# Mutations in a nanobody against a prophage regulatory protein

Target, a prophage regulatory protein from Alphaproteobacteria: MSSYLAFPDLKAKGIPFTRQHLHRLIRKGRFPPPLKLGEGTNRWIEDEIDQWLAERAMERSSRAPWGG

Starting nanobody, numbered sequentially along the chain: QVQLVESGGGLVQAGGSLRLSCAASGSISNIFVKGWYRQAPGKERELVAAIGFLGRTEYADSVKGRFTISRDNAKNTVYLQMNSLKPEDTAVYYCNFQTFDKRGGLMIFYDYWGKGTPVTVSS

Here is the predicted structure of the unmutated complex.
């Protein structure tokens, strides 16, 4: 069962982006898009954030497919 | 025990095409990269193509423009469309799913590998 994260929860998971930077990454398809819950409320699915984090961590490892 | 099962390999003439498929026999959680590797006799296994969680793709230089990786996340399936095949593409092709498990606040990374599907490209 996935939980939902608000923007401050991203910082707690080690994702230090400003809102502006985060919006740019989402627009470019480089960060999981949020669920829009209405009235400007954004939430992220924690499992998707964890999968994104795993990919970033593996990019620094010799097992990463992205050149290193 | 979940297994990855490749299909679509075989013998094909140079210039021909093949489509490889790979599916898991059961449920696998937390897949963040799916990929295809190949190993020719006497050579090290090499990356052919990979597709990340958000759809970013990466290809070996030797296959760019000829091979296309794609996926079906609803079925935990990954595909490799191989066009304009050359004899140097002859190898055993392996499917790979990179996953993690969360234990006590840690991510533990591990891979699933298929047993491989042989591809032979004749001149």
């Amino acid at each position: 069962m996935s939980s939902y994260l608000a923007f401050p929860d991203l910082k707690a998971k080690g994702i230090p982006f400003t809102r502006q930077h985060l919006h740019r990454l989402i627009r470019k398809g480089r960060f999981p898009p949020p669920l829009k819950l209405g009235e400007g409320t954004n939430r992220w699915i924690e499992d998707e954030i964890d999968q994104w984090l795993a990919e970033r961590a593996m990019e620094r490892s010799s097992r990463a497919p992205w050149g290193g | 025990q979940v297994q990855l099962v490749e299909s679509g390999g075989g013998l094909v003439q140079a210039g021909g095409s093949l489509r490889l498929s790979c599916a898991a026999s059961g449920s696998i959680s937390n897949i963040f990269v799916k990929g295809w590797y190949r190993q020719a006799p006497g050579k090290e296994r090499e990356l052919v193509a990979a597709i990340g969680f958000l759809g970013r793709t990466e290809y070996a230089d030797s296959v760019k423009g000829r091979f296309t990786i794609s996926r079906d996340n609803a079925k935990n399936t990954v595909y490799l469309q191989m066009n304009s095949l050359k004899p140097e593409d002859t190898a055993v092709y392996y499917c790979n799913f990179q996953t993690f498990d969360k234990r006590g606040g840690l991510m533990i990374f591990y891979d699933y590998w298929g047993k491989g599907t042989p591809v032979t490209v004749s001149s």

All structures and binding effects described here were computed, not measured.

## Leu54Tyr/Met107Leu

Binder Leu54 (CDR2) lay against the target's Arg30–Pro32 loop, and Met107 (CDR3) against target Asp50 and Ala54. With both mutations, engagement was predicted to be impaired. No reliable complex emerged, leaving the cause unclear, and the starting design was kept.

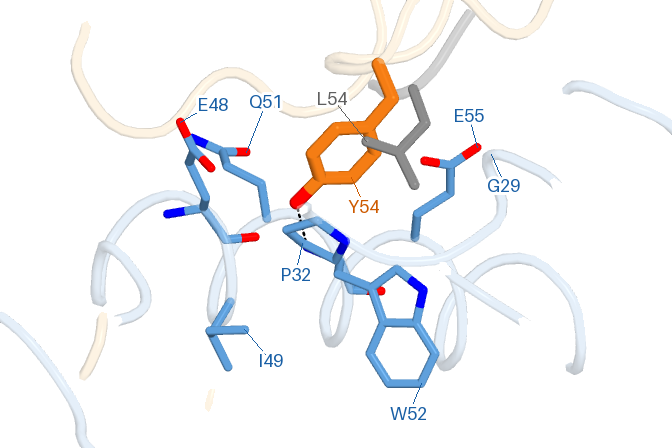
Leu54Tyr near target Pro32, Trp52 and Glu55, with the old side chain gray, the new one orange and target residues blue. The close-ups each come from a single predicted structure, whose polar contacts are dashed; some don't hold up in repeat predictions, and the text doesn't count them.

## Arg56Trp/Met107Asp

Binder Arg56 (CDR2) formed a salt bridge with target Glu59 and touched Trp66, while Met107 contacted target Asp50 and Ala54. The model indicated that this pair greatly diminished binding. The mutant could not be placed reliably. Repulsion between the new aspartate and target Asp50 may have contributed.

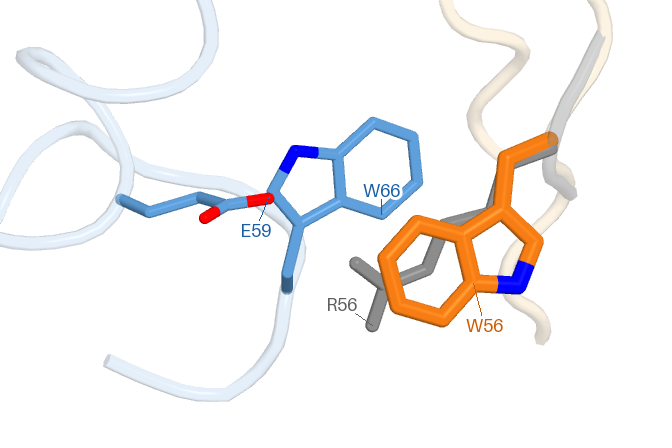
Arg56Trp, laid onto the earlier design's pose, with target Glu59 and Trp66.

## Asp111Asn

Binder Asp111 (CDR3) paired with target Arg63. Asp111Asn was classed as preserving predicted affinity and was not adopted. Asn111 made no stable contact, and binder Leu47 and Ala50 lost target Pro65, suggesting that these interactions contributed little.

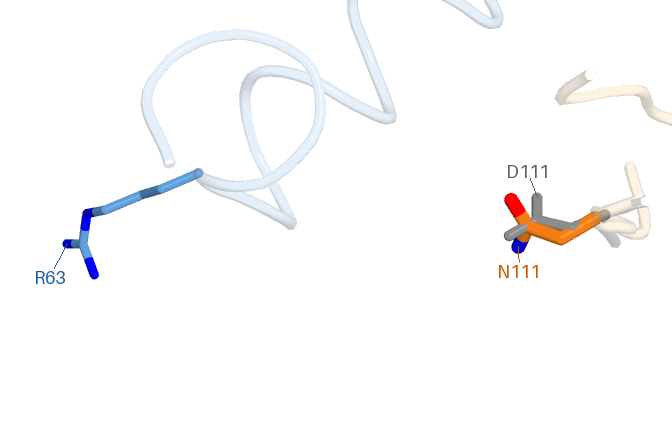
Asp111Asn with target Arg63.

## Val33Leu

Binder Val33 (CDR1) rested on target Pro65 and Trp66. With leucine there, computed binding stayed about level, and valine was retained. Leu33 touched the same residues, so its extra carbon apparently added nothing useful.

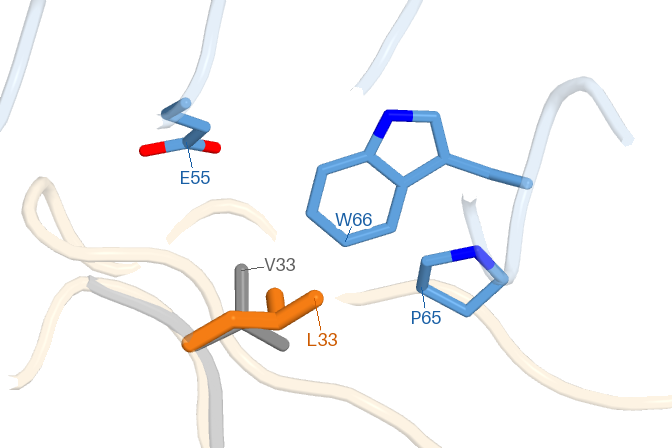
Val33Leu with target Glu55, Pro65 and Trp66.

## Phe53Asp/Phe100Asp

Binder Phe53 (CDR2) contacted target Glu48 and Gln51 and made a backbone hydrogen bond to Glu55. Phe100 (CDR3) covered target Asp50, Gln51 and Ala54. The mutant was expected to be far less able to bind, and its position was unresolved. Two new carboxylates facing an acidic helix were probably unfavorable.

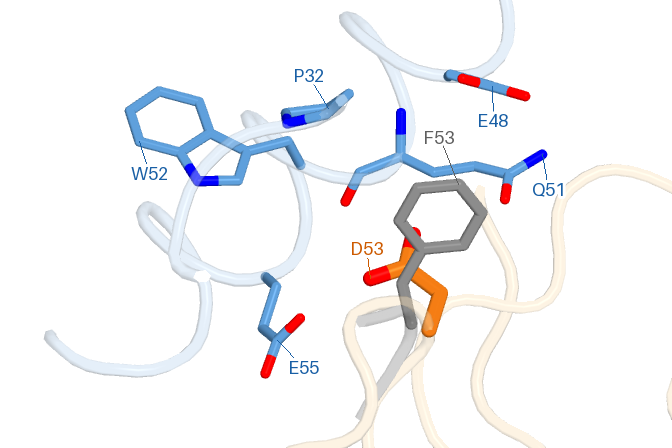
Phe53Asp, laid onto the earlier design's pose, with target Glu48, Gln51 and Glu55.

## Gly52Arg/Leu54Thr

In CDR2, binder Gly52 grazed target Glu55 and Trp66, and Leu54 met the target's Arg30–Pro32 loop. These mutations were predicted to impair engagement, and no dependable complex was obtained. Arginine may have lacked room, or threonine may have covered the loop poorly.

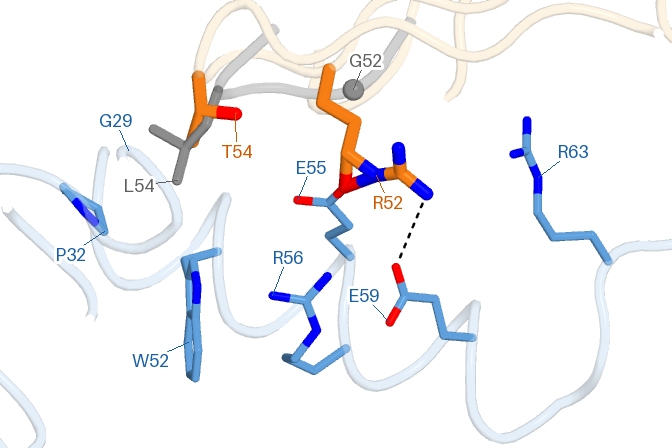
Gly52Arg/Leu54Thr with target Pro32, Trp52, Glu55 and Glu59.

## Asn30Asp/Phe32Glu

In CDR1, binder Asn30 lightly touched target Gln51, while Phe32 lay across target Gln51, Ala54, Glu55 and Met58. According to the model, the pair diminished binding. The binding mode was uncertain, but losing a ring and adding negative charge beside the acidic helix were both plausible causes.

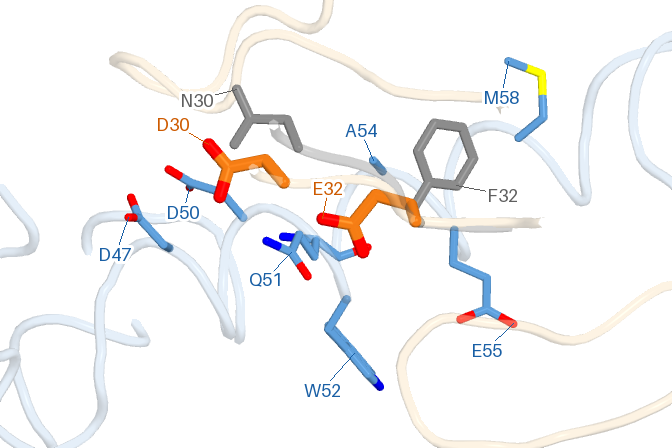
Asn30Asp/Phe32Glu, laid onto the earlier design's pose, with target Asp47, Gln51 and Glu55.

## Phe53Asn/Gln98Lys

Binder Phe53 lay against target Glu48 and Gln51, and Gln98 (CDR3) only brushed target Met58, Arg63 and Pro65. The mutant was classed as raising predicted affinity and became the best design so far.

Asn53 hydrogen-bonded to target Gln51, and Lys98 packed against target Trp66. Binder framework residue Tyr37 gained contacts with target Trp66 and Gly67, while binder Leu47 and Ala50 lost target Pro65. A neutral amide may have suited the polar surface, and lysine the generally acidic face, but their effects were not separated.

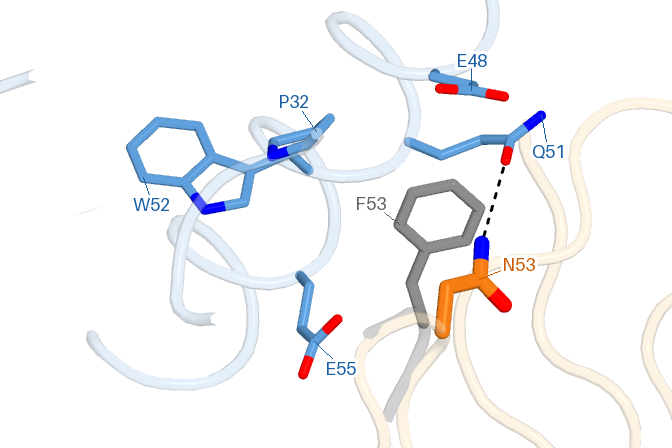
Phe53Asn with target Glu48, Gln51 and Glu55.

## Leu54Phe/Asp101Thr/Met107Leu

Binder Leu54 touched the target's Arg30–Pro32 loop, Asp101 (CDR3) had no stable contact, and Met107 met target Asp50 and Ala54. With all three mutations, computed binding went up, making this the best design so far.

Phe54 kept the loop contacts and also reached target Gln51, Trp52 and Glu55, with a backbone hydrogen bond to Glu55. Thr101 made no lasting contact, and Leu107 retained only target Asp50. Binder Asn30 gained a hydrogen bond to target Gln51, and binder Lys102 exchanged target Glu46 for Asp47, moving away from the like-charged Lys13.

The ring plausibly filled the space between loop and helix, although no single mutation could be credited. Leu107 had also accompanied Tyr54, hinting that tyrosine's hydroxyl was the earlier obstacle, albeit in a different background.

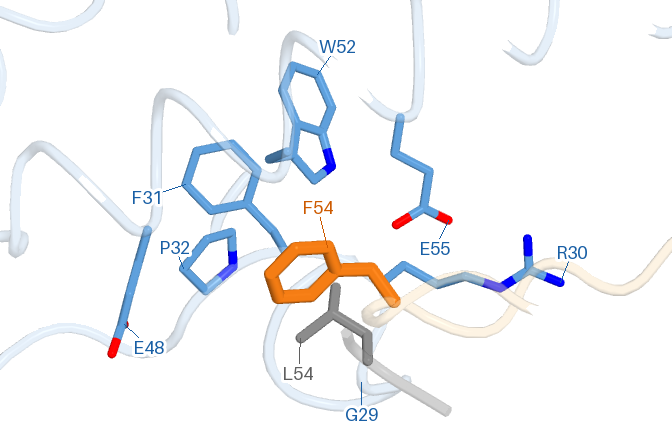
Leu54Phe with target Arg30, Phe31, Pro32, Trp52 and Glu55.

## Asn30Leu/Phe32Trp

Binder Asn30 hydrogen-bonded to target Gln51, and Phe32 spanned target Gln51, Ala54, Glu55 and Met58. The mutant was expected to be much less able to bind and had no well-defined placement. Leucine could not supply that hydrogen bond, and tryptophan may have been too bulky.

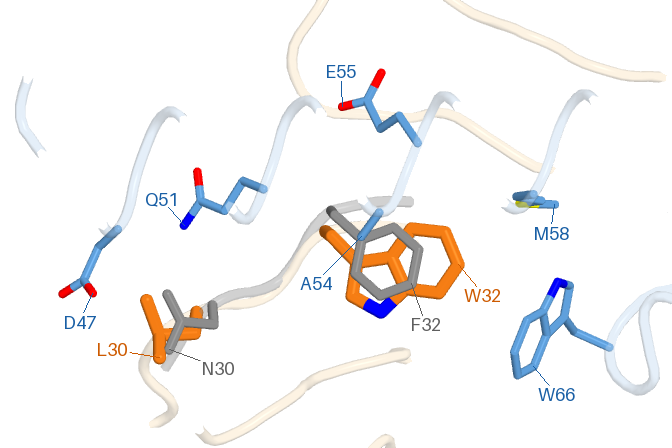
Asn30Leu/Phe32Trp with target Gln51, Ala54, Glu55 and Met58.

## Val33Lys

Binder Val33 contacted target Trp66. Lysine here was predicted to impair engagement. Lys33 only skimmed target Met58, binder Ala50 and Lys98 lost target Trp66, and binder Phe54 lost its packing on target Glu55. Since leucine had been tolerated, this position seemed to prefer a nonpolar side chain.

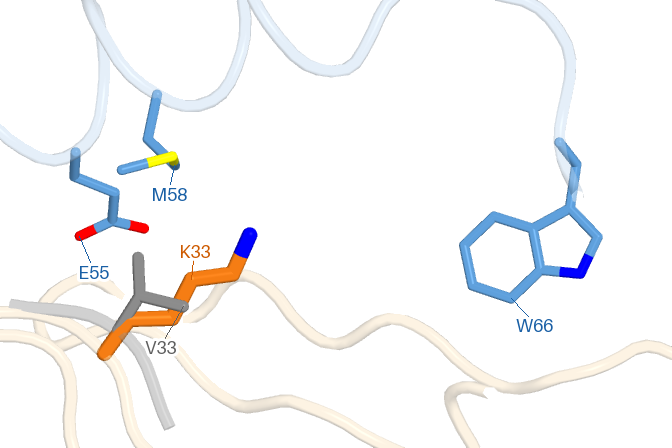
Val33Lys with target Glu55, Met58 and Trp66.

## Phe54Val/Lys98Phe

Binder Phe54 bridged the target's loop and helix, and Lys98 lay against target Met58 and Trp66. The model indicated sharply diminished binding and gave no trustworthy complex. Valine was probably too short to bridge that gap, though the change at position 98 may also have mattered.

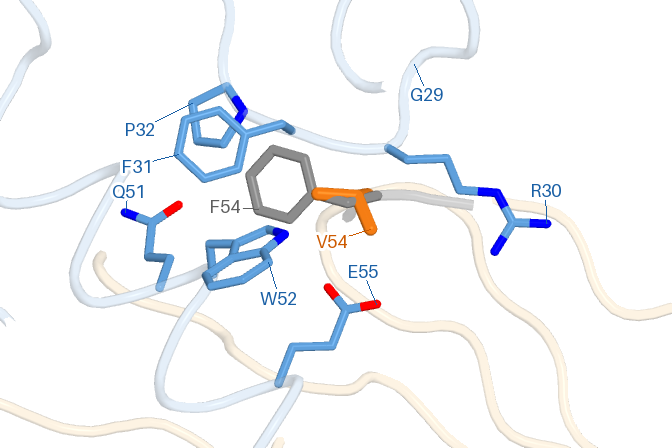
Phe54Val, laid onto the earlier design's pose, with target Phe31, Pro32, Trp52 and Glu55.

## Phe54Asp

Binder Phe54 contacted the target's Arg30–Pro32 loop, Gln51, Trp52 and Glu55. Phe54Asp alone was classed as greatly lowering predicted affinity, with no settled binding mode. Aspartate presumably forfeited the nonpolar packing while bringing negative charge close to target Glu55.

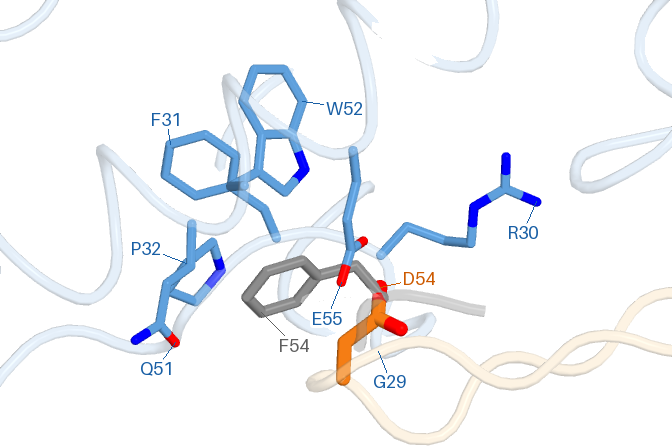
Phe54Asp with target Phe31, Pro32, Trp52 and Glu55.

## Phe32Gly/Phe109Asp

Binder Phe32 covered target Gln51, Ala54, Glu55 and Met58, and Phe109 (CDR3) also touched target Ala54. With both replaced, computed binding fell steeply, and the nanobody could not be positioned with confidence. Removing two rings likely uncovered the helix around target Ala54.

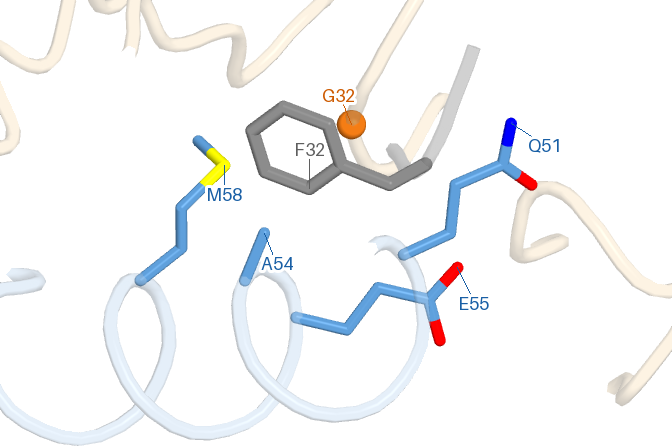
Phe32Gly with target Gln51, Ala54, Glu55 and Met58.

## Asn30Gly

The side chain of binder Asn30 hydrogen-bonded to target Gln51. The glycine mutant was expected to be far less able to bind.

Gly30 made no stable contact. Binder Phe54 lost both its packing and its backbone hydrogen bond with target Glu55, and binder Lys102 shifted from target Asp47 back toward Glu46 and Lys13. A new backbone hydrogen bond from binder Gly55 to target Arg30 did not compensate. Asn30 thus appeared to steady the wider interface.

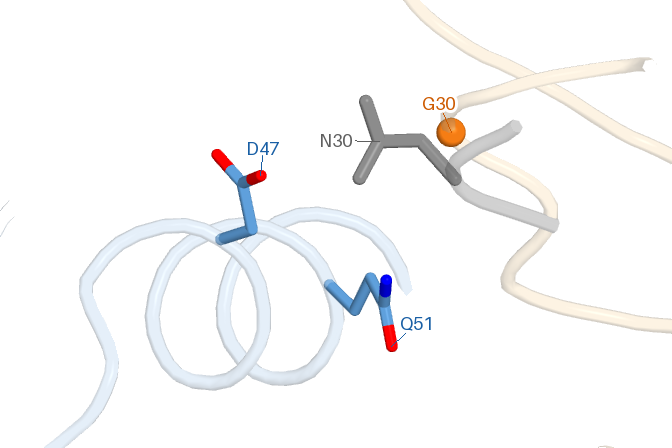
Asn30Gly with target Asp47 and Gln51.

## Asn53Phe/Phe54Leu/Leu107Met

Binder Asn53 hydrogen-bonded to target Gln51 and Glu55, Phe54 bridged loop and helix, and Leu107 touched target Asp50. Restoring the three starting residues was predicted to impair engagement.

Phe53 and Met107 regained their original contacts, but Leu54 reached only the loop. Target Gln51 lost its hydrogen bonds to binder positions 30 and 53, and binder Lys102 lost target Asp47. These losses probably outweighed the recovered packing.

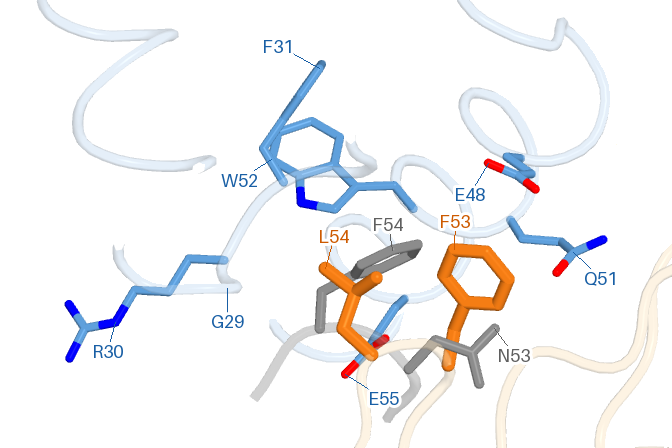
Asn53Phe/Phe54Leu with target Arg30, Phe31, Gln51 and Glu55.

## Arg56Phe

Binder Arg56 lay against target Glu59 and formed a salt bridge with it. According to the model, Arg56Phe greatly enhanced binding, and it became the best design so far.

Phe56 packed along target Glu55, Met58, Glu59 and Ser62, and both it and binder Gly55 made backbone hydrogen bonds to target Glu55. Binder Asn30 gained target Asp47, Val33 moved from target Trp66 to Met58, and Phe32 released target Glu55 and Met58. Broad ring contact and a better-seated CDR2 backbone were apparently worth more than the salt bridge. The earlier Arg56Trp/Met107Asp result may therefore have reflected Asp107 or tryptophan's greater size.

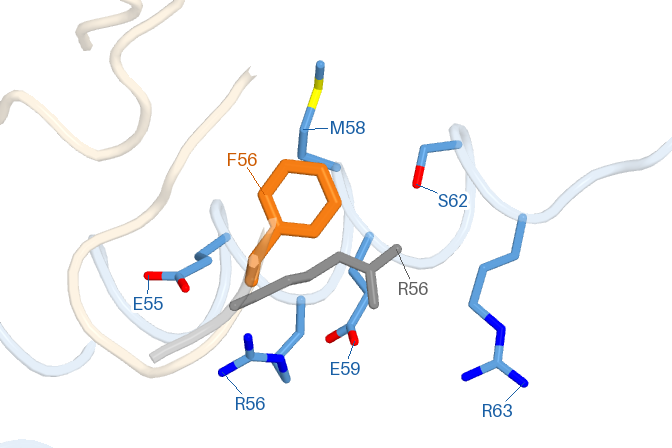
Arg56Phe with target Glu55, Met58, Glu59 and Ser62.

## Phe32Glu/Gly52Arg

Binder Phe32 rested on target Gln51 and Ala54, and Gly52 lay at the edge of target Glu55. The mutant was classed as greatly lowering predicted affinity and yielded no reliable complex. Glutamate may have been repelled by the acidic helix, and arginine may have crowded CDR2.

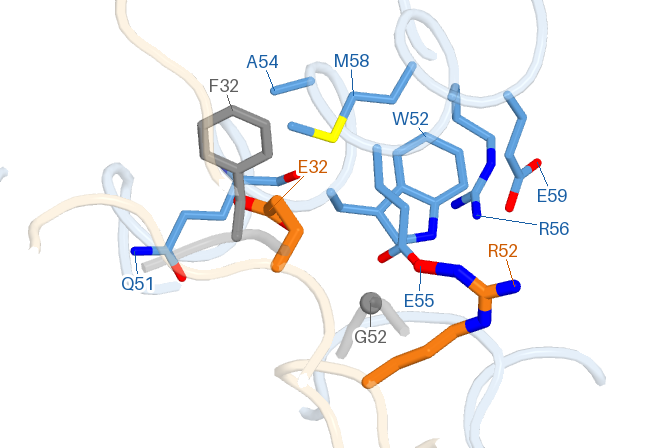
Phe32Glu/Gly52Arg with target Gln51, Ala54, Glu55 and Met58.

## Final design and interface preferences

The best design overall carried Phe53Asn/Leu54Phe/Arg56Phe/Gln98Lys/Asp101Thr/Met107Leu. It had a confidently modelled interface and was predicted to bind far better than the starting nanobody.

Final sequence: QVQLVESGGGLVQAGGSLRLSCAASGSISNIFVKGWYRQAPGKERELVAAIGNFGFTEYADSVKGRFTISRDNAKNTVYLQMNSLKPEDTAVYYCNFKTFTKRGGLLIFYDYWGKGTPVTVSS

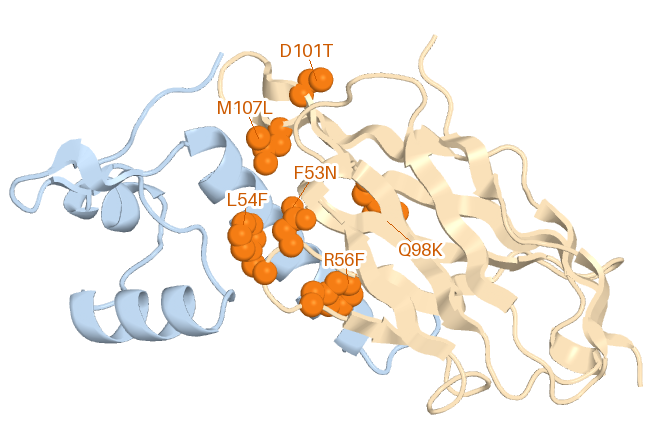
The final complex, with the target pale blue, the binder pale orange and side chains that differ from the start as orange spheres.

The predictions favored covering the target's acidic helix and neighboring loop with phenylalanines. Binder Phe54 contacted the Arg30–Pro32 loop and Trp52, while binder Phe56 lay along the helix from Glu55 to Ser62. Binder Phe32, Phe100 and Phe109 surrounded target Ala54, although each was changed only alongside another position.

Among polar contacts, the predictions favored binder Asn30 bonding to target Gln51 and the backbone of binder residues 53–56 bonding to target Glu55. Binder Lys102, never mutated, paired with target Asp47 and Asp50. A modest aliphatic residue suited binder position 33, which met target Met58 together with Lys98, whereas the salt bridges from binder positions 56 and 111 appeared dispensable.

The predictions disfavored new acidic residues facing the helix, small or polar residues at binder position 54, lysine at 33 and loss of the Asn30 side chain. Arginine at binder position 52 also fared poorly, though only in double mutants.